# Nanobody substitutions at an interface with a 23S rRNA methyltransferase

The target is the 23S rRNA (adenine-N6)-dimethyltransferase of *Saccharopolyspora*.

Target sequence: MPTRRRSARDRARRELGQNFLVDRSAARGLVDLLDPTPAPVVELGAGRGALTRELVHSGRDITAVELDPRWADVLRGSFPQVRVVRCDMLDFRFPAAEHVVIGNLPFGITTAVTRRLLAERSWSQAVLLVQWDVARKRAGGGSQLNAQWAPWYEFRLHGRVPRALVPPGARGRRRRPGGAAPTAPAAAVPRRQRYQRFVEAVFTGRGRGLAEVVRAVTGCRVRGLPALPRDLPVEDWPRLYVETR

Starting nanobody, numbered sequentially along its chain: EVQLVESGGGLVEAGGSLRLSCVASGLTSDTLSMAWFRQVPGQEREFVSHITFNGGRTYYADSVKGRFTISRDNAKNAMYLQMNELKPDDTAVYYCAAIRRGGGNAKKPSAVSFWGQGTQVTVSS

In silico complex, binder last:
Amino acid sequence: MPTRRRSARDRARRELGQNFLVDRSAARGLVDLLDPTPAPVVELGAGRGALTRELVHSGRDITAVELDPRWADVLRGSFPQVRVVRCDMLDFRFPAAEHVVIGNLPFGITTAVTRRLLAERSWSQAVLLVQWDVARKRAGGGSQLNAQWAPWYEFRLHGRVPRALVPPGARGRRRRPGGAAPTAPAAAVPRRQRYQRFVEAVFTGRGRGLAEVVRAVTGCRVRGLPALPRDLPVEDWPRLYVETR
Amino acid sequence: EVQLVESGGGLVEAGGSLRLSCVASGLTSDTLSMAWFRQVPGQEREFVSHITFNGGRTYYADSVKGRFTISRDNAKNAMYLQMNELKPDDTAVYYCAAIRRGGGNAKKPSAVSFWGQGTQVTVSS
């Protein structure tokens, strides 16, 4: 019999579920990255419960978010102490009270979830297992997303197996001393959105290099710029913004 | 050898104040936070307050929120608990605790890697 062509929906569903953790050592390693605090935990994409089991063993107070109704039912049966919310993680309403986030993210929605978390204000730590290329890009800082959020968050690479993305001081306080969020460069613009639109305009602007695009976007000539937007260190973006206003 | 030494306990009248100190030495590099627990004879140790080393985030049991303030001095490896508006129900032995990576839920004594010897706080009515 000929094999039926898979639909785009079936392919998307497979991608959403393909990151199941199968190694208990890797799951425990991920849970150990959570600071040992009294804060409750929101688990994104709980799946079969590999992370959930390790979170329960650690004694954390857990809300597990899972879209698939079958896995949600299994989680409720296996972990009666866990609050299971059947929900797309992109639609989940995070608690207003302080919490931490952990998740093994599907490949297709990693950027969308990361943007969602960066916009949230109430979490203090997020530990995300993502693909290596994504984790390295976030830690390396050359992307538009990194430049847009650099004044408020620091992305750290914690290991190759597991791969984790953990913004220290995640609530926009990258460091306890001095509270660097918002940083002085972003403080000249009271709204984060104006800075982020500037970064987007430079990354998406037409031109043969960073200097041309910055001139086109701002009307300013800035000397000493690297050739491409991705080559500008993330810490220099707020300064560039301030200097060109 | 990790050592946690509490001081500042004593007898105080209800409504009074005390300041507890805990000086830590020999903490491992994977020690991430410190906490205060307290114990009444015949009961399990109960969570009082917690402070992270990174970011200085603080947490309090509901029974002490607004009355107690935890703080830390990184340079002295010291942690403090300012206890105001003390009540007879606050009478207990107070323990300094240090918590390593992997400790889990810091409200539970099982999360604690290192304990001090404790200091008695007695609040008279």
């Amino acid at each position: 019999m000929p094999t039926r062509r898979r639909s785009a929906r079936d392919r998307a569903r497979r991608e959403l579920g393909q990151n199941f953790l199968v190694d208990r050592s890797a799951a425990r390693g991920l849970v150990d990255l959570l600071d040992p605090t009294p804060a409750p935990v929101v688990e994104l994409g709980a799946g079969r419960g590999a992370l959930t089991r390790e979170l329960v063993h650690s004694g954390r107070d857990i809300t597990a978010v899972e879209l698939d109704p079958r896995w949600a039912d299994v989680l409720r049966g296996s972990f009666p102490q866990v609050r299971v919310v059947r929900c797309d993680m992109l639609d989940f309403r995070f608690p207003a009270a302080e919490h931490v986030v952990i998740g093994n993210l599907p490949f297709g929605i990693t950027t969308a979830v990361t943007r969602r978390l960066l916009a949230e204000r109430s979490w203090s730590q997020a530990v995300l297992l993502v693909q290596w290329d994504v984790a390295r890009k976030r830690a390396g800082g050359g992307s538009q997303l990194n430049a847009q959020w650099a004044p408020w968050y620091e992305f750290r690479l914690h290991g190759r197996v597991p791969r984790a993305l953990v913004p220290p001081g995640a609530r926009g306080r990258r460091r306890r001393p001095g509270g660097a969020a918002p940083t002085a460069p972003a403080a000249a613009v009271p709204r984060r959105q104006r800075y982020q639109r500037f970064v987007e305009a430079v990354f998406t602007g037409r031109g043969r290099g960073l200097a041309e695009v910055v001139r086109a976007v701002t009307g300013c000539r800035v000397r000493g710029l690297p050739a491409l937007p991705r080559d500008l260190p993330v810490e220099d973006w707020p300064r560039l913004y301030v200097e060109t206003r | 050898e990790v050592q946690l030494v509490e001081s500042g306990g004593g007898l105080v009248e209800a409504g009074g104040s005390l300041r507890l100190s805990c000086v830590a030495s020999g903490l491992t590099s994977d020690t991430l936070s410190m906490a205060w627990f307290r114990q009444v004879p015949g009961q399990e140790r109960e969570f009082v307050s917690h402070i992270t080393f990174n970011g200085g985030r603080t947490y309090y049991a509901d029974s002490v929120k607004g009355r107690f303030t935890i703080s830390r001095d990184n340079a002295k490896n010291a942690m403090y608990l300012q206890m105001n508006e003390l009540k007879p129900d606050d009478t207990a032995v107070y323990y300094c605790a240090a918590i390593r990576r992997g400790g889990g839920n810091a409200k539970k004594p099982s999360a604690v890697s290192f304990w001090g010897q404790g200091t008695q706080v007695t609040v008279s009515s």

Everything said here about structure and binding comes from computed predictions, not from measurement.

## The CDR3 loop

The first round makes the substitution Gly103Asp in CDR3, where the glycine only grazes the target's Pro36 and Ser58. Predicted affinity decreases sharply. The variant cannot be placed reliably on the target, perhaps because the loop needs glycine's small size or backbone freedom here.

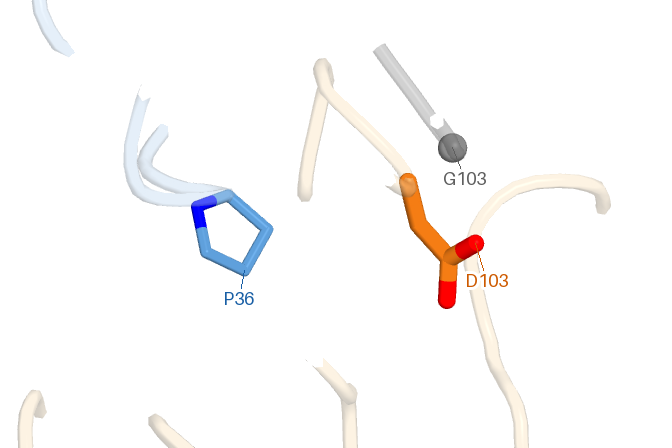
Gly103Asp beside target Pro36, with the old side chain in gray, the new one in orange and target residues in blue. These views use one predicted model apiece and draw its polar contacts as dashes; some don't hold up in repeat predictions, and the text doesn't count them.

Gly104Arg/Asn105Thr alters the next two positions. Gly104 lies lightly against target Pro36, Thr37, Ser58 and Arg60, while Asn105 hydrogen-bonds to the backbone of target Ser58 and Gly59 and rests on Gly59 and Arg60. The pair scores far below the starting design, with no dependable binding geometry. An arginine near the target's Arg60 could be repelled, and threonine might not reproduce the asparagine's bonds, but the two effects cannot be separated.

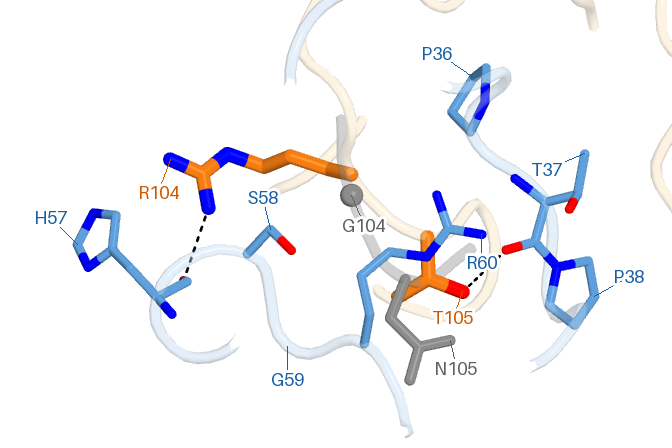
Gly104Arg/Asn105Thr with target Pro36 to Pro38 and His57 to Arg60.

## CDR2 and its neighbours

Gly56Leu changes a CDR2 residue that has no consistent contact with the target. Predicted affinity is much lower, and the modelled complex is uncertain. Contacts do not explain this, although the loop may need glycine to turn.

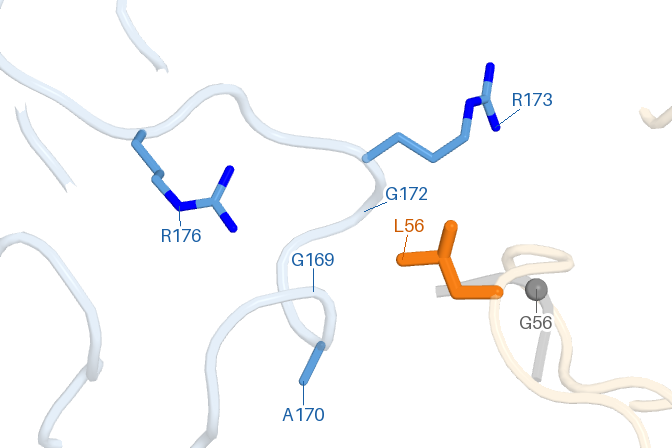
Gly56Leu with target Gly169, Ala170, Gly172, Arg173 and Arg176.

Tyr59Leu replaces a CDR2 ring that lies against target Thr37, Pro38 and Glu98 and hydrogen-bonds to that glutamate. This variant also scores far below the starting design, and its placement is unresolved. Leucine has neither a flat ring nor a polar group, so it probably cannot serve both the proline and the carboxylate.

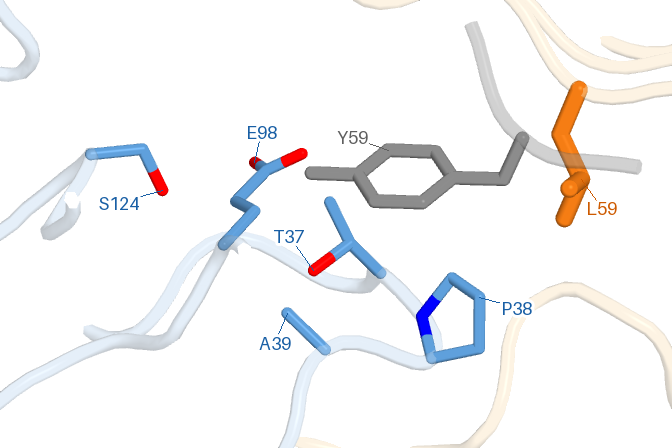
Tyr59Leu among target Thr37, Pro38, Ala39, Glu98 and Ser124.

Ser33Tyr/Tyr59Asp replaces the same tyrosine together with a CDR1 serine that brushes target Pro36. Predicted affinity decreases steeply, again without a trustworthy model of the complex. Aspartate could repel the target's Glu98, or the new tyrosine could crowd its Pro36, and either might be responsible.

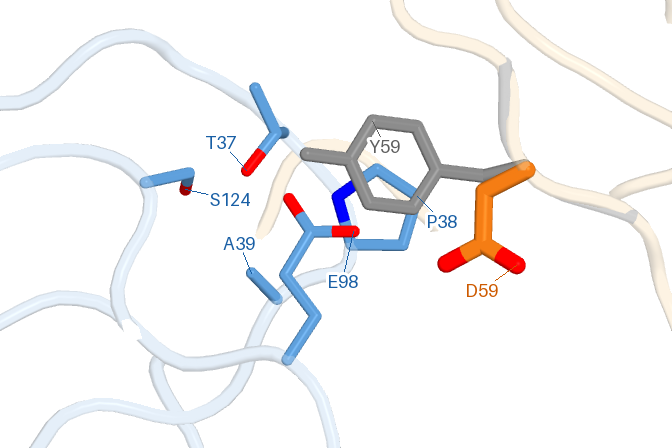
Tyr59Asp, with the variant laid onto the earlier design's pose, near target Thr37, Pro38 and Glu98.

Gly55Arg adds a long, charged side chain where the binder makes no stable contact. Predicted affinity is essentially unchanged, and the starting sequence remains the working design. Arg55 just reaches target Ala170, Arg171 and Gly172, and the binder's Arg57 gains contact with target Glu98. Position 55 seems to have room for a side chain, though these contacts bring no evident benefit.

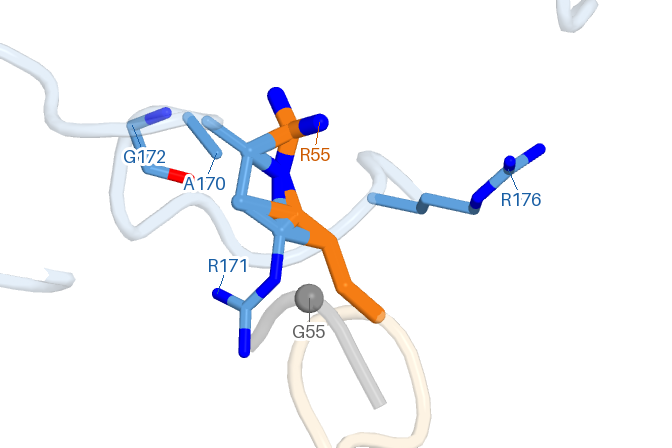
Gly55Arg near target Ala170, Arg171, Gly172 and Arg176.

Tyr59His returns to the ring that touches target Thr37, Pro38 and Glu98. It scores above the starting sequence and becomes the working design. Histidine still lies on the target's Thr37 and Pro38 and hydrogen-bonds to its Glu98, while the binder's Ser33 gains a hydrogen bond to the backbone of target Pro36. Unlike leucine, histidine preserves both a ring and a donor, and its smaller size may let the binder settle more closely.

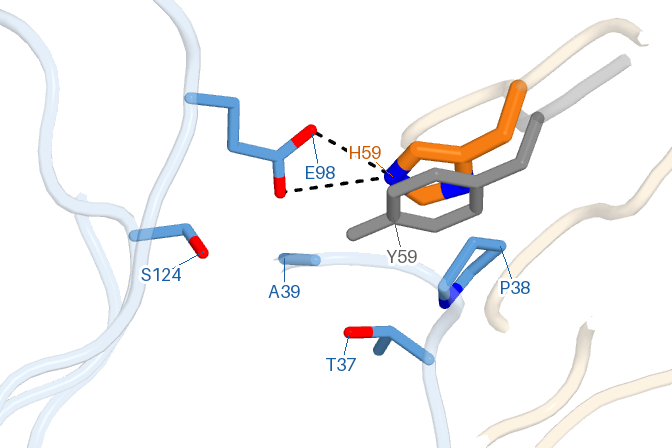
Tyr59His among target Thr37, Pro38, Ala39, Glu98 and Ser124.

## Around the target's Asp35 to Pro38 loop

Ala106Gly removes the methyl group from a CDR3 residue that rests on target Thr37 and Pro38 and shares a main-chain hydrogen bond with Thr37. Predicted affinity is lower than that of the working design. The glycine only skims target Pro36 and Thr37, and the bond from the binder's Ser33 to Pro36 disappears. The methyl group probably helps seat CDR3 against this loop.

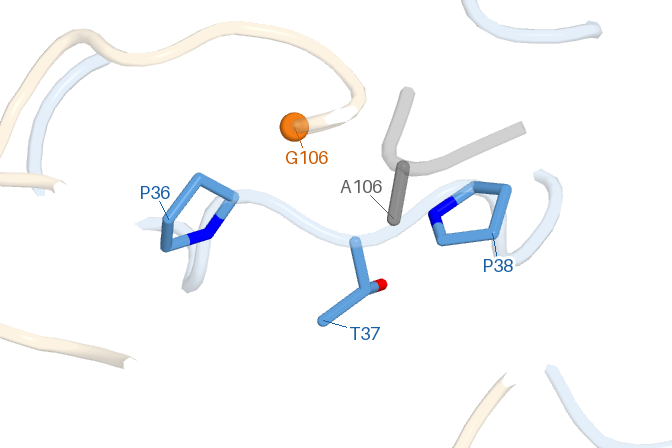
Ala106Gly against target Pro36, Thr37 and Pro38.

In the next round, Asn54Arg/Gly55Asp changes two CDR2 residues that do little at the interface: Asn54 grazes target Arg156, and Gly55 has no lasting partner. Predicted affinity increases, and both substitutions are carried forward. Arg54 forms a salt bridge with target Asp35 and a hydrogen bond to the backbone of target Ser124, which Asp55 touches lightly. The charge pairing is a plausible contribution, but the gain can be assigned only to the two substitutions together.

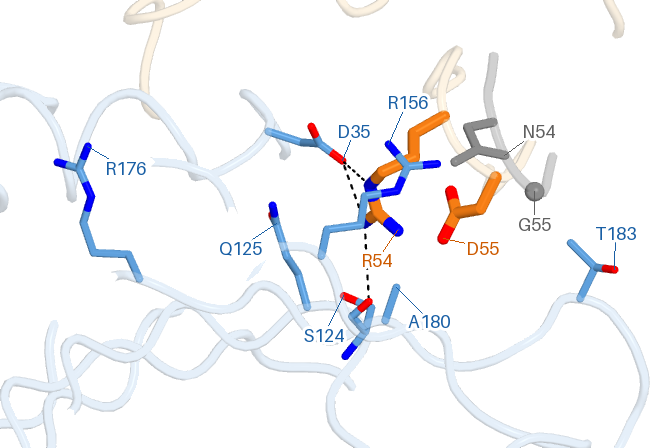
Asn54Arg/Gly55Asp with target Asp35, Ser124, Gln125, Arg156 and Arg176.

Thr52Asn acts on a CDR2 residue in marginal contact with target Thr37. The variant scores above the working design and replaces it. Asn52 hydrogen-bonds to target Asp35 and lies against both Asp35 and Thr37. Its amide extends farther than threonine's hydroxyl, which probably brings a donor within reach of the carboxylate.

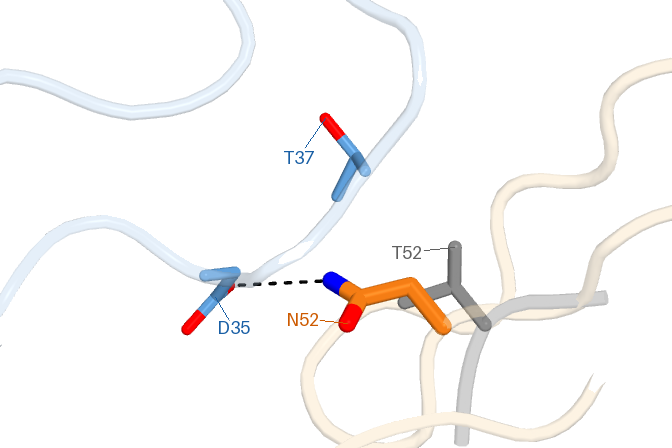
Thr52Asn beside target Asp35 and Thr37.

His50Phe exchanges a CDR2 ring that sits on target Thr37 and Pro38 and hydrogen-bonds to the backbone of Pro36. Predicted affinity decreases, so histidine stays. Phenylalanine covers all three target residues but cannot make the bond. The binder's His59 gains contact with target Ala39, while its Asn52 loses target Thr37 and its Arg54 loses target Gln125. Nonpolar contact apparently does not compensate for leaving a backbone group without its partner.

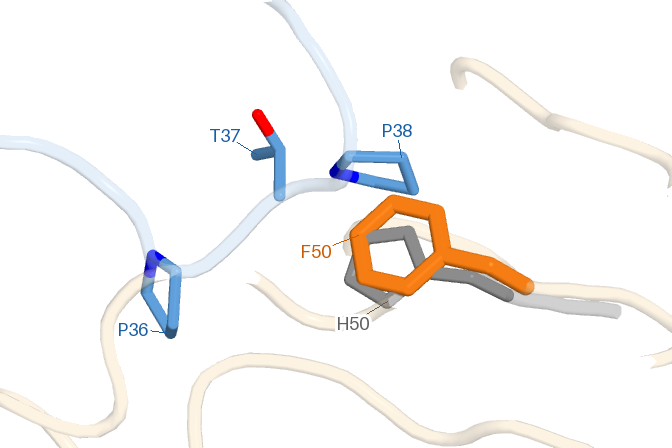
His50Phe against target Pro36, Thr37 and Pro38.

Arg54Ser shortens a side chain that now contacts target Asp35, Gln125 and Val166, with the salt bridge to Asp35 and the bond to the Ser124 backbone. It scores about level with the working design, which keeps arginine. Ser54 still hydrogen-bonds to target Asp35, and the binder's Gly104 gains a backbone hydrogen bond to target Arg60. The salt bridge thus appears dispensable in this setting, where a neutral donor serves comparably.

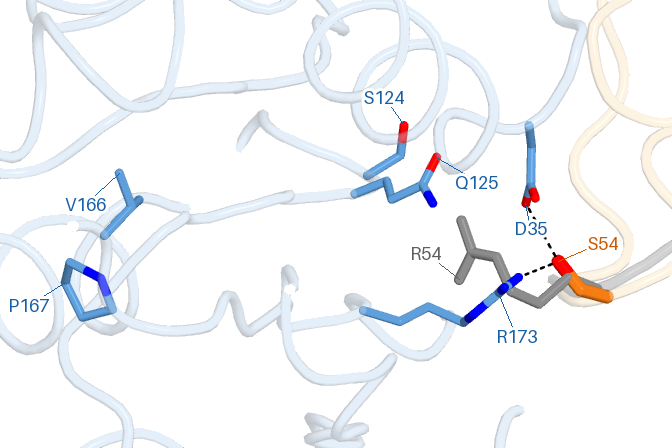
Arg54Ser near target Asp35, Ser124, Gln125, Val166 and Pro167.

## CDR3 and the edge of CDR2

Gly103Thr puts a branched, uncharged residue in place of the glycine that skims target Pro36 and Ser58. It scores below the working design and is not kept. Thr103 finds no consistent partner, the binder's Ala106 loses its main-chain bond to target Thr37, and its Arg54 loses contact with target Gln125. Since aspartate and threonine both do worse here, a constraint on space or loop shape is likelier than charge alone.

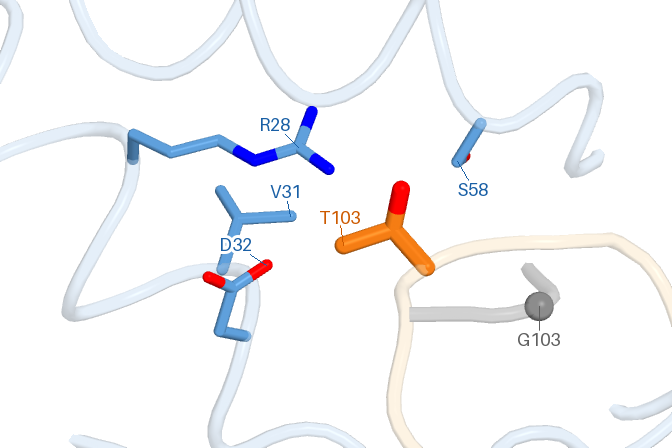
Gly103Thr, with the old binder laid onto the new pose, near target Arg28, Val31, Asp32 and Ser58.

Asp55Asn/Ala106Gly neutralizes an aspartate that brushes target Ser124 and Gly169 and trims the alanine resting on target Thr37 and Pro38. Predicted affinity is lower, and neither substitution is retained. Asn55 still grazes Ser124, and Gly106 keeps the main-chain bond to Thr37 but no longer lies against the loop. The binder's Gly104 loses its own main-chain bond to Thr37, and its Arg54 loses target Gln125. Ala106Gly was unfavorable alone and could account for the decline, leaving the effect of Asp55Asn unknown.

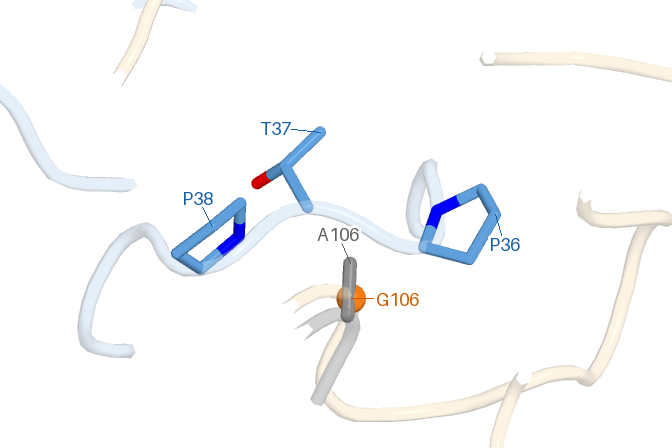
Ala106Gly against target Pro36, Thr37 and Pro38.

## What the predictions favor at this site

The best design carries Thr52Asn/Asn54Arg/Gly55Asp/Tyr59His. It scores far above the starting nanobody, and its interface is predicted with confidence.

Its sequence is: EVQLVESGGGLVEAGGSLRLSCVASGLTSDTLSMAWFRQVPGQEREFVSHINFRDGRTHYADSVKGRFTISRDNAKNAMYLQMNELKPDDTAVYYCAAIRRGGGNAKKPSAVSFWGQGTQVTVSS

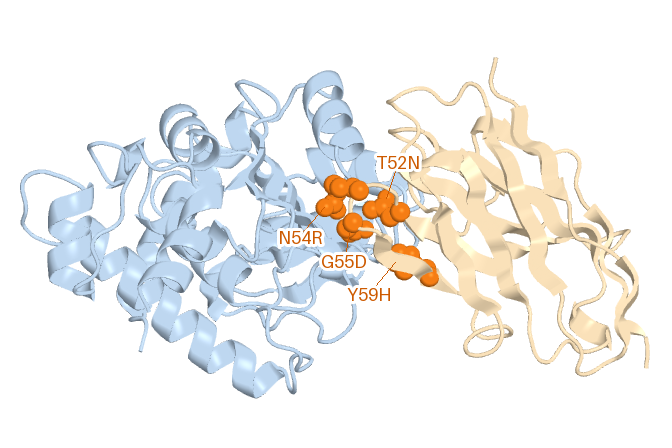
The whole final complex, with the target in pale blue, the binder in pale orange and side chains that differ from the start as orange spheres.

The modelled interface centres on the target's Asp35 to Pro38 loop. The binder's Leu32 and Ile99 cover target Pro36, and its Phe47 and Lys107 lie on target Pro38. Its Arg101 meets target Asp32, its Arg57 meets target Ser124, and its Asn105 engages target Ser58 to Arg60. These residues were not tested individually.

The predictions favor hydrogen-bond donors matched to the target's acidic and backbone groups. On the binder, this means histidine at 50 for the Pro36 backbone, asparagine at 52 and either arginine or serine at 54 for Asp35, and a compact polar ring at 59 for Glu98. Position 55 accepts side chains of either charge in the combinations tried, while alanine at 106 supplies a small, close contact with target Thr37 and Pro38.

The predictions disfavor purely nonpolar replacements at binder positions 50 and 59, removal of the methyl group at 106, and the side chains tried in place of Gly56 and Gly103. Ser33, Gly104 and Asn105, changed only in pairs, are most safely left as they are.